The binder, a nanobody, covered a surface of helices, loops and a strand on the UPF0178 protein MJA45_10760 from Paenibacillaceae. Valine and leucine side chains formed a nonpolar patch there, bordered by charged residues. All structures and outcomes described here were computed, not measured.

Target sequence: MTNKVIVDADACPVKPEIVRTASAFGIEVWMVASFDHRLAPAEGVKVIQVDRSDQSVDLYIANRIGKGDILVTQDFGLATIGLAKQAVVLSNRGQVYTDRTINFLLENRHEQAKKRRGGKHTKGPRPFTDEDRQRFQQTLTKVLKVLQENLQV

Starting nanobody: QVQLVESGGGLVQAGGSLRLSCAASGRTSSIWFMGWFRQAPGKEREFVAAILVVDGSTYYADSVKGRFTISRDNAKNTVYLQMNSLKPEDTAVYYCAASNRVTVNPESPSSYDYWGQGTQVTVSS

A model of the two together, with the target as the first chain:
């Protein structure tokens, strides 16, 4: 079984960190993006461009992600699918999704939608920082080390 | 291949504090979760707290939130459970647990591959 890092690439700010870290472990990167987000080819990077429909990127990834793969996404629906397929799922900020994390985030999204229907303003996500980049790279490195150790056992 | 050794249990009065330690040895480089479960007499083993080693995130049972803190020594493969404001219902054998495979549910005992021998915590009123 060939492990890979699959990236929901349309809004991913850590593409360089993913490529650099995965290269150090000899792991292929699949960058999946809509045609509106052109990506340059690179060694060790498979670029997959799909139709811009709301679900084309998610559908492509869902059909190809499996046990031992790493998924990088901010989409909670796709993250849930990745967890069900026994992949490691990371946010762009270096948080690993778990069942507890998904349940919390889904409840928070429900509460935010309820507030917006009631006319209340909610805050958007905080700005992406260099510390977020460093945390992501450190987390991805640790995840890849764990996956390599599991394959050796 | 992973051995877990708990320490720090004992007898304490209600309202007091204890700090449990769990040292992991063996093939520790692939540890995914480390956590604490407890079992009172006549009850099922229940989740207390866990830490996801790769990103440092922590998870707590509702019954211990705000009173217990899990932490990890980055260099020593040791986790700690700081237990404050202890109550008689916290009386149990506390077990350290570790997973060396990727799992997604920190609260399920089935997510953990290795278990310590347990350490007794007794909280008197």
């Amino acid at each position: 079984m060939t492990n890979k890092v699959i990236v929901d690439a349309d809004a991913c700010p850590v593409k360089p960190e993913i490529v650099r870290t995965a290269s150090a472990f000899g792991i292929e990167v699949w960058m999946v993006a809509s045609f509106d987000h052109r990506l340059a080819p690179a060694e060790g990077v498979k670029v997959i461009q799909v139709d811009r429909s709301d679900q084309s990127v998610d559908l492509y990834i869902a059909n190809r992600i499996g046990k031992g793969d790493i998924l990088v996404t901010q989409d909670f629906g796709l993250a849930t699918i990745g967890l069900a397929k026994q992949a490691v799922v990371l946010s762009n900020r270096g948080q690993v999704y778990t069942d507890r994390t998904i349940n919390f985030l889904l409840e928070n999204r429900h509460e935010q939608a309820k507030k917006r229907r009631g006319g209340k303003h909610t805050k958007g996500p905080r700005p992406f920082t260099d510390e977020d980049r460093q945390r992501f790279q450190q987390t991805l490195t640790k995840v890849l080390k764990v996956l390599q150790e599991n394959l050796q056992v | 291949q992973v051995q877990l050794v708990e320490s720090g249990g004992g007898l304490v009065q209600a309202g007091g504090s204890l700090r449990l330690s769990c040292a992991a040895s063996g093939r520790t480089s692939s540890i995914w979760f480390m956590g604490w479960f407890r079992q009172a007499p006549g009850k099922e083993r229940e989740f207390v707290a866990a830490i996801l080693v790769v990103d440092g995130s922590t998870y707590y049972a509702d019954s211990v939130k705000g009173r217990f803190t899990i932490s990890r020594d980055n260099a020593k493969n040791t986790v700690y459970l700081q237990m404050n404001s202890l109550k008689p219902e916290d009386t149990a054998v506390y077990y350290c647990a570790a997973s060396n495979r990727v799992t997604v549910n920190p609260e399920s005992p089935s997510s953990y591959d290795y278990w310590g021998q347990g350490t007794q915590v007794t909280v008197s009123s």

Residues are numbered sequentially along each chain, without an antibody scheme. At the start, the binder's Trp32, in CDR1, lay against the target's Val88, Val96, Val143 and Val146. Each candidate was made from, and compared with, the parent sequence, meaning the best design up to that point.

## Candidate 1: Leu52Trp

The binder's Leu52, in CDR2, rested on the target's Val96. Binding was evaluated for Leu52Trp, which was predicted to hurt it severely. No reliable pose emerged, and the mutation was dropped. The rigid indole was probably too bulky for a space that accommodated leucine.

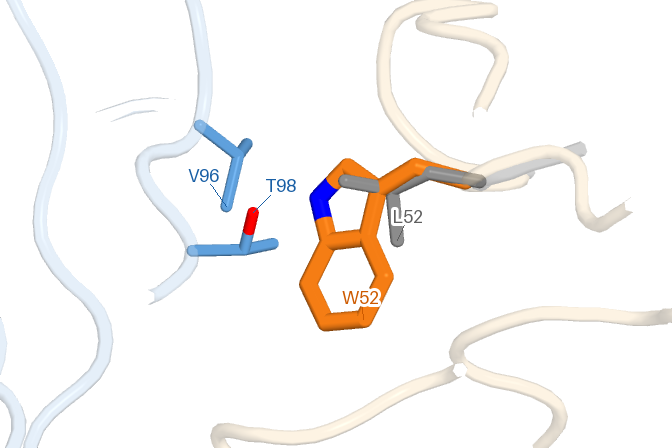
Leu52Trp near Val96 and Thr98, with the old side chain in gray, the new one in orange and target residues in blue. Here and below, any dashes link polar atoms that lie close in one sampled model; the text follows the consensus of the predictions, so the two can differ.

## Candidate 2: Ser30Phe

Ser30, in the binder's CDR1, lay against the target's Glu149. When Ser30Phe was applied, predicted binding went down, and serine stayed. The ring reached target Lys145 as well as Glu149, and binder Val102 met Leu147. However, binder Ser29 lost its hydrogen bond to Glu149, and Glu107 its packing against target Arg100. A nonpolar ring between charged side chains apparently did not repay these losses.

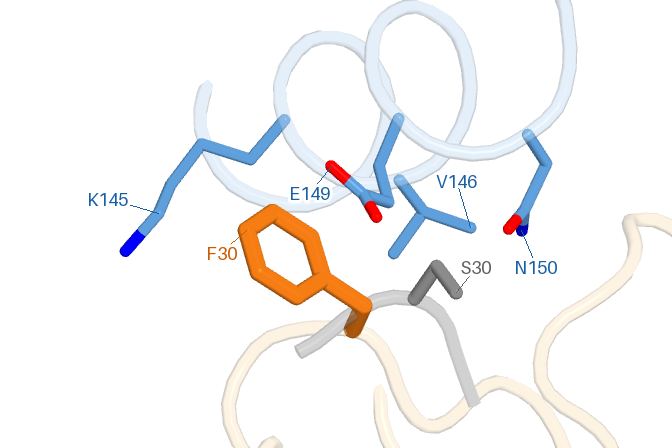
Ser30Phe beside target Lys145, Val146, Glu149 and Asn150.

## Candidate 3: Tyr59Lys + Glu107Asp

The binder's Tyr59, in CDR2, leaned on target Thr98 and Arg100, while Glu107, in CDR3, packed against that arginine and formed a salt bridge with it. According to the model, Tyr59Lys + Glu107Asp likely diminished binding greatly. The complex could not be modelled with confidence, and neither mutation was kept. Lysine may have repelled Arg100, or the shorter aspartate may have fallen short of it; the pair could not separate these effects.

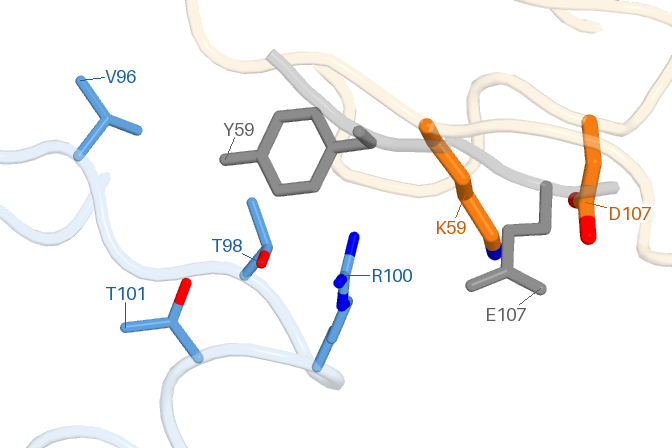
Tyr59Lys + Glu107Asp with target Val96, Thr98, Arg100 and Thr101.

## Candidate 4: Ser29His + Leu52Tyr

Ser29, in CDR1, hydrogen-bonded to target Glu149, and Leu52 touched target Val96. Following Ser29His + Leu52Tyr, the binder was predicted to bind far more weakly. Its placement became uncertain, and the parent sequence stood. The earlier tryptophan made another ring at position 52 the likelier cause, although histidine could have contributed.

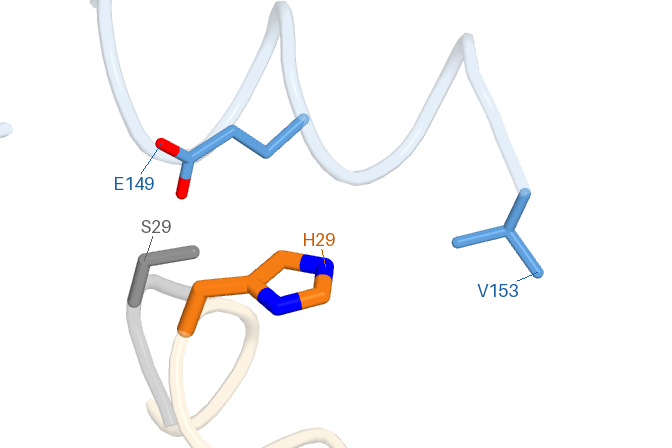
Ser29His with target Glu149 and Val153.

## Candidate 5: Tyr59Arg

Here the binder's Tyr59, which packed against target Thr98 and Arg100, was changed alone. Tyr59Arg proved very harmful to predicted binding. It gave no dependable pose and was discarded. Like lysine, arginine removed a flat packing surface and brought positive charge toward Arg100, which already had the binder's Lys65 nearby. Either effect could have explained the result.

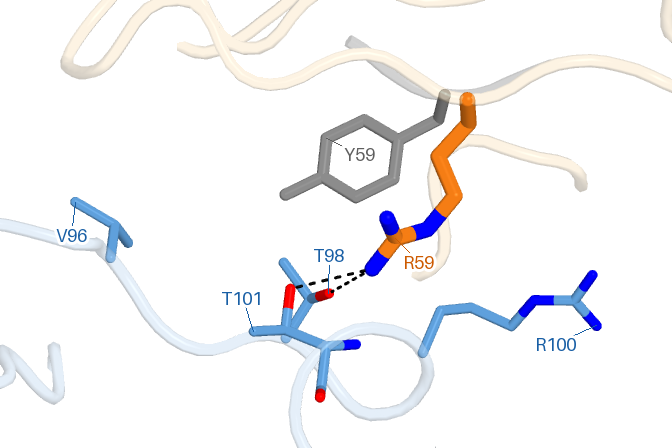
Tyr59Arg near target Val96, Thr98, Arg100 and Thr101.

## Candidate 6: Ser29Tyr

The small hydroxyl side chain of binder Ser29 formed a hydrogen bond with target Glu149. With Ser29Tyr applied, computed binding stayed essentially flat, so the parent sequence was retained. Tyrosine packed against the glutamate instead of bonding to it. This suggested that position 29 had room to spare and that its hydrogen bond was replaceable.

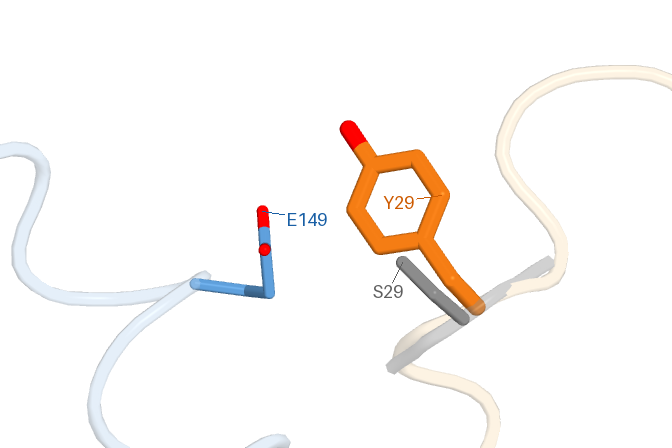
Ser29Tyr next to target Glu149.

## Candidate 7: Val102Phe

Val102, in the binder's CDR3, touched the target's strand at Val88. The model indicated that Val102Phe likely enhanced binding, and this candidate became the parent sequence. Phenylalanine kept Val88 and extended to Leu83 and Val96. Binder Trp32 also reached target Leu147, and binder Ser30 and Asn100 gained backbone hydrogen bonds to target Asn150. The ring probably filled nonpolar space that valine had left open, seating the neighboring residues more closely.

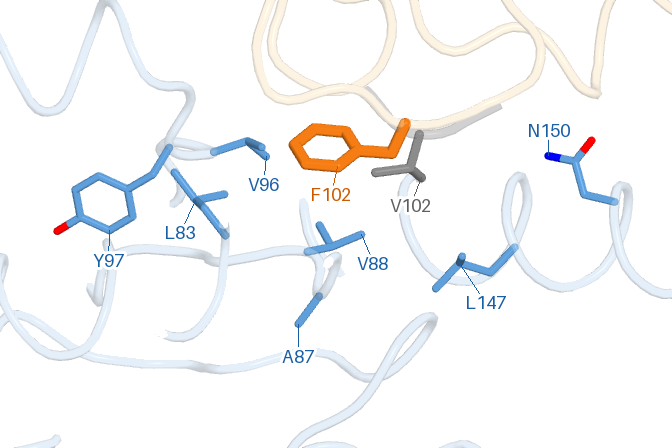
Val102Phe among target Leu83, Ala87, Val88, Val96, Tyr97, Leu147 and Asn150.

## Candidate 8: Glu107Trp

The binder's Glu107 held its salt bridge with target Arg100. After Glu107Trp, the binder was expected to bind more weakly, and glutamate was kept. The indole lay against target Asp99 and Arg100, but the salt bridge was gone, as was a hydrogen bond that the parent sequence made from Tyr59 to target Thr98. Packing seemed a poor substitute for charge pairing here.

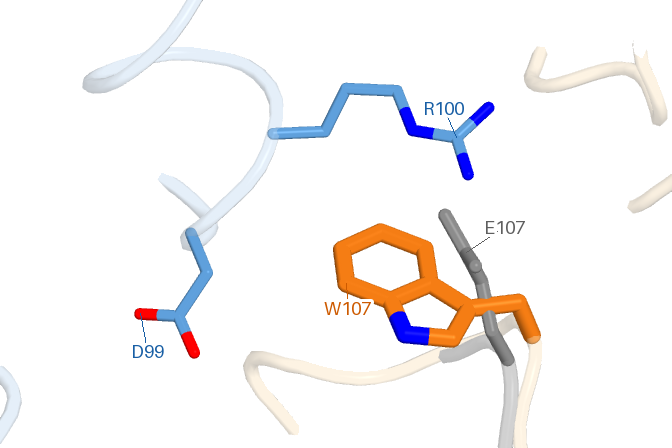
Glu107Trp beside target Asp99 and Arg100.

## Candidate 9: Ser29Lys + Val53Thr

In this parent sequence, Ser29 simply rested against target Glu149, and Val53, in CDR2, had no stable contact with the target. Evaluation of Ser29Lys + Val53Thr showed that the pair helped predicted binding, and both were carried forward. Lys29 still packed on Glu149, without a modelled salt bridge, and Thr53 grazed target Lys142. Positive charge near the glutamate, or a hydroxyl near the lysine, may have been favorable. The contacts explained little, and neither mutation could be credited alone.

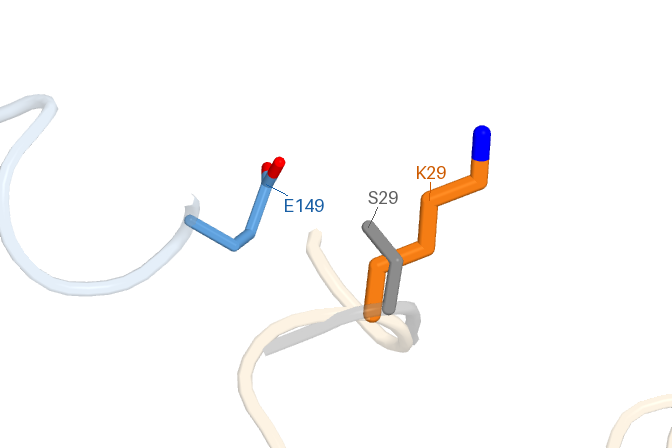
Ser29Lys next to target Glu149.

## Candidate 10: Leu52Tyr

Binder Leu52 still sat on target Val96. When Leu52Tyr was applied by itself, predicted binding fell steeply, and leucine remained. Tyrosine contacted target Thr98 instead of Val96. Together with the earlier aromatic replacements, this suggested that a ring could not fit where leucine met the valine.

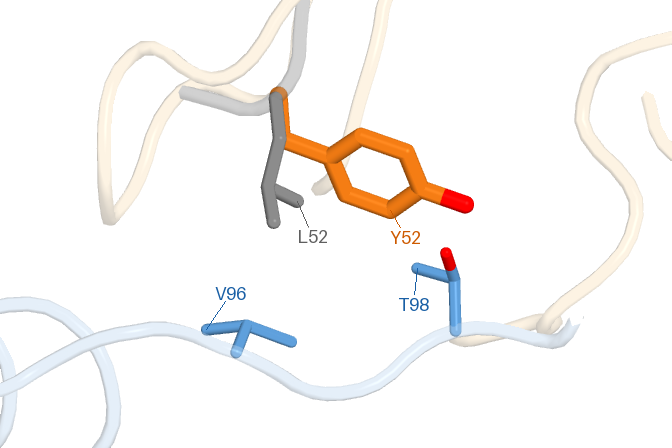
Leu52Tyr with target Val96 and Thr98.

## Candidate 11: Ile31Val

Ile31, in the binder's CDR1, only brushed target Val146. By the model's account, Ile31Val likely had no appreciable effect on binding, and it was not adopted. Valine made the same marginal contact, so the deleted methyl group had presumably contributed little.

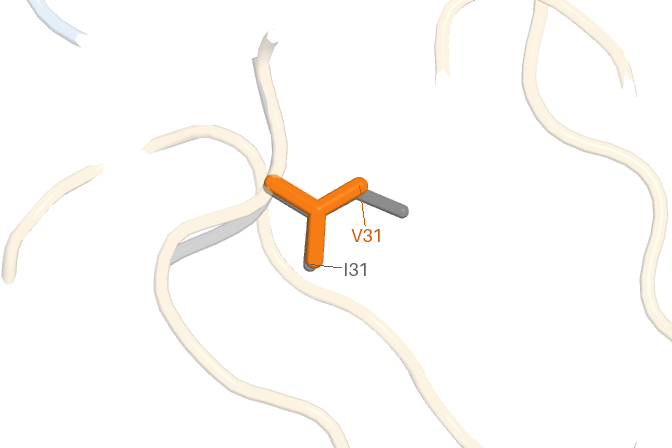
Ile31Val, with no target residue close enough to be drawn.

## Candidate 12: Asp55Gln + Phe102Met

Asp55, in CDR2, packed against target Val96 and hydrogen-bonded to its backbone, while Phe102 covered target Leu83, Val88 and Val96. Following Asp55Gln + Phe102Met, the modelled binder bound much more weakly, and both mutations were dropped.

Glutamine kept the Val96 contacts, added a hydrogen bond to the backbone of target Gly94 and touched Gln95. Methionine held Val88 but traded Leu83 and Val96 for Val146 and Leu147. Binder Ser30 lost its bond to Asn150, and Trp32 its contact with Leu147. Several gains that had accompanied phenylalanine were thus undone, although the loss of aspartate's charge may also have mattered.

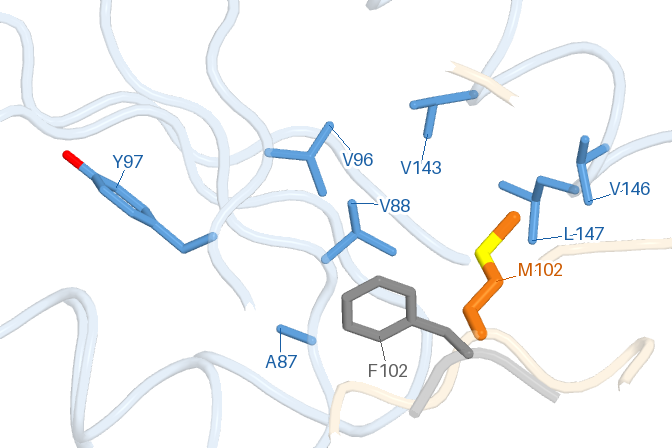
Phe102Met among target Ala87, Val88, Val96, Tyr97, Val143, Val146 and Leu147.

## Candidate 13: Ser30Asn + Asp55Val

Binder Ser30 made a backbone hydrogen bond to target Asn150, and Asp55 bonded to the backbone of target Val96. Ser30Asn + Asp55Val was predicted to impair binding badly. No trustworthy pose was found, and the parent sequence was unchanged. Valine's side chain cannot form a hydrogen bond, which offered a plausible cause, but asparagine's share remained unknown.

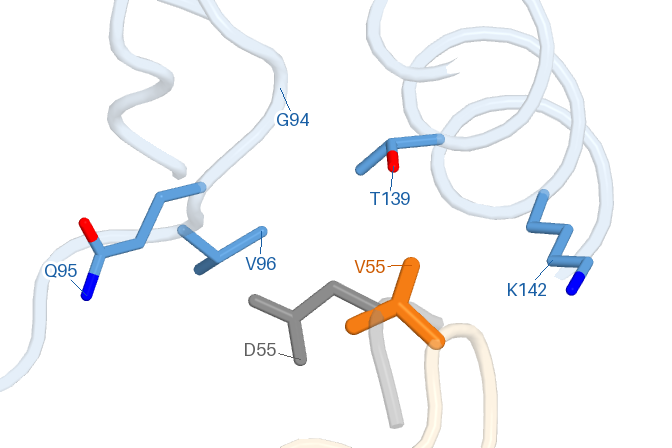
Asp55Val, laid onto the earlier design's pose, with target Gly94, Gln95, Val96, Thr139 and Lys142.

## Candidate 14: Arg27Tyr

Arg27, in the binder's CDR1, formed a salt bridge with target Glu149 and a hydrogen bond to its backbone. With Arg27Tyr in place, computed binding dropped sharply, so arginine was retained. Tyrosine found no lasting contact with the target. A neutral ring apparently could not replace the reach and charge of arginine at the end of this helix.

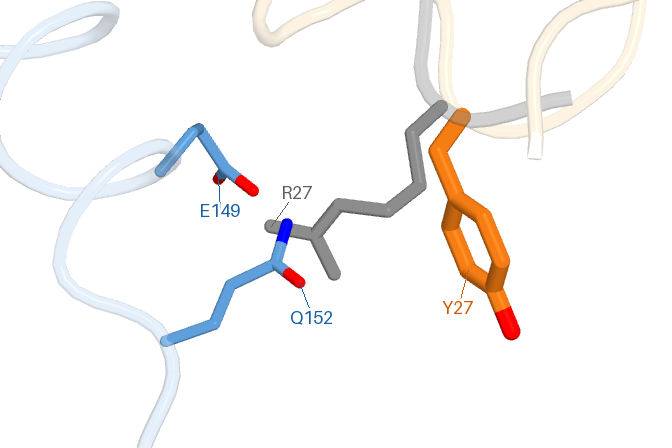
Arg27Tyr with target Glu149 and Gln152.

## Candidate 15: Asp55Gly

Binder Asp55, with its packing and hydrogen bond to target Val96, was now mutated alone. The model suggested that Asp55Gly likely weakened binding a great deal. The pose was unresolved, and aspartate stayed. Glycine removed the side-chain contacts and may have loosened CDR2, supporting the inference that aspartate anchored this loop.

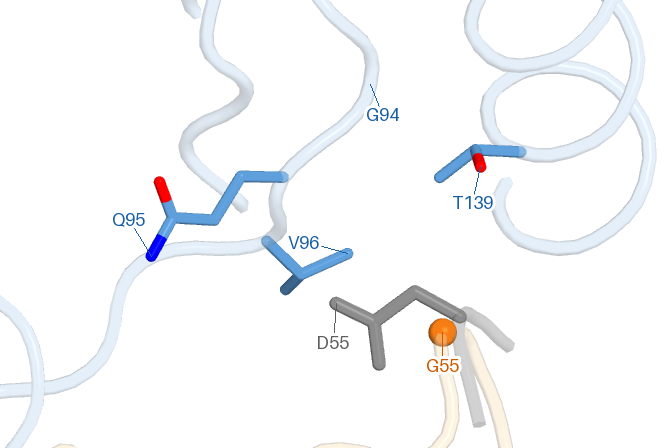
Asp55Gly near target Gly94, Gln95, Val96 and Thr139.

## Candidate 16: Val104Ala

Val104, in CDR3, packed against target Leu83 and Asp99, and its backbone hydrogen-bonded to that of Asp99. Following Val104Ala, the binder was predicted to bind more strongly, and the mutation was kept. Alanine gave up the packing on Asp99 but preserved the Leu83 contact and the backbone bond, while binder Pro106 came to rest on target Thr98. The smaller side chain probably let the loop settle closer.

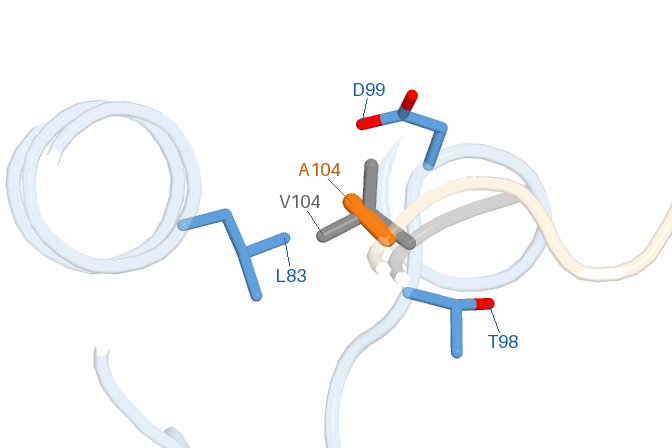
Val104Ala with target Leu83, Thr98 and Asp99.

## The resulting design

The best design overall carried Ser29Lys + Val53Thr + Val102Phe + Val104Ala. Its predicted binding was far better than that of the starting nanobody, and its interface was modelled with confidence.

Final nanobody: QVQLVESGGGLVQAGGSLRLSCAASGRTKSIWFMGWFRQAPGKEREFVAAILTVDGSTYYADSVKGRFTISRDNAKNTVYLQMNSLKPEDTAVYYCAASNRFTANPESPSSYDYWGQGTQVTVSS

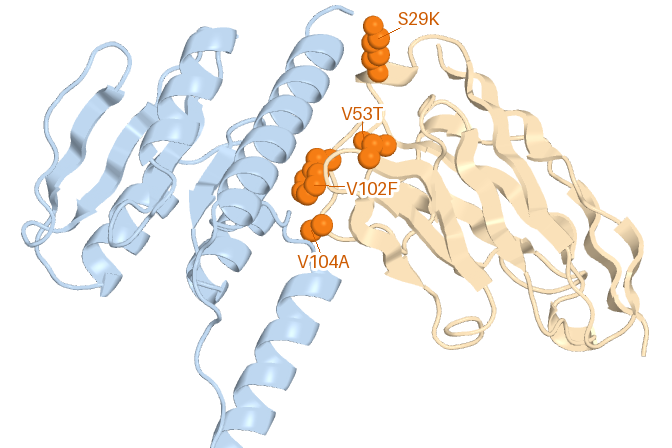
The whole final complex, with the target in pale blue, the binder in pale orange and the side chains that differ from the start as orange spheres.

## What the target asked of a binder

The predictions favored a nonpolar center with closely matched side chains. Binder Trp32, never varied, covered target Val88, Val143, Val146 and Leu147, and Val54, also untested, met Lys142 and Val143. Phenylalanine at binder position 102 spanned Leu83, Val88 and Val96. Yet position 52 did best with leucine against Val96, and position 104 with alanine, which left its backbone bonded to Asp99.

Around that center, the predictions favored complementary polar groups: aspartate at 55 for the backbone of target Val96, tyrosine at 59 and glutamate at 107 for Thr98 and Arg100, and arginine at 27, which finally bonded to the backbones of Glu149 and Gln152. Serine was preferred at 30, while positions 29 and 31 tolerated some change. The computed results argued against aromatic rings at 27, 30, 52 and 107, positive charge at 59, and replacing Asp55.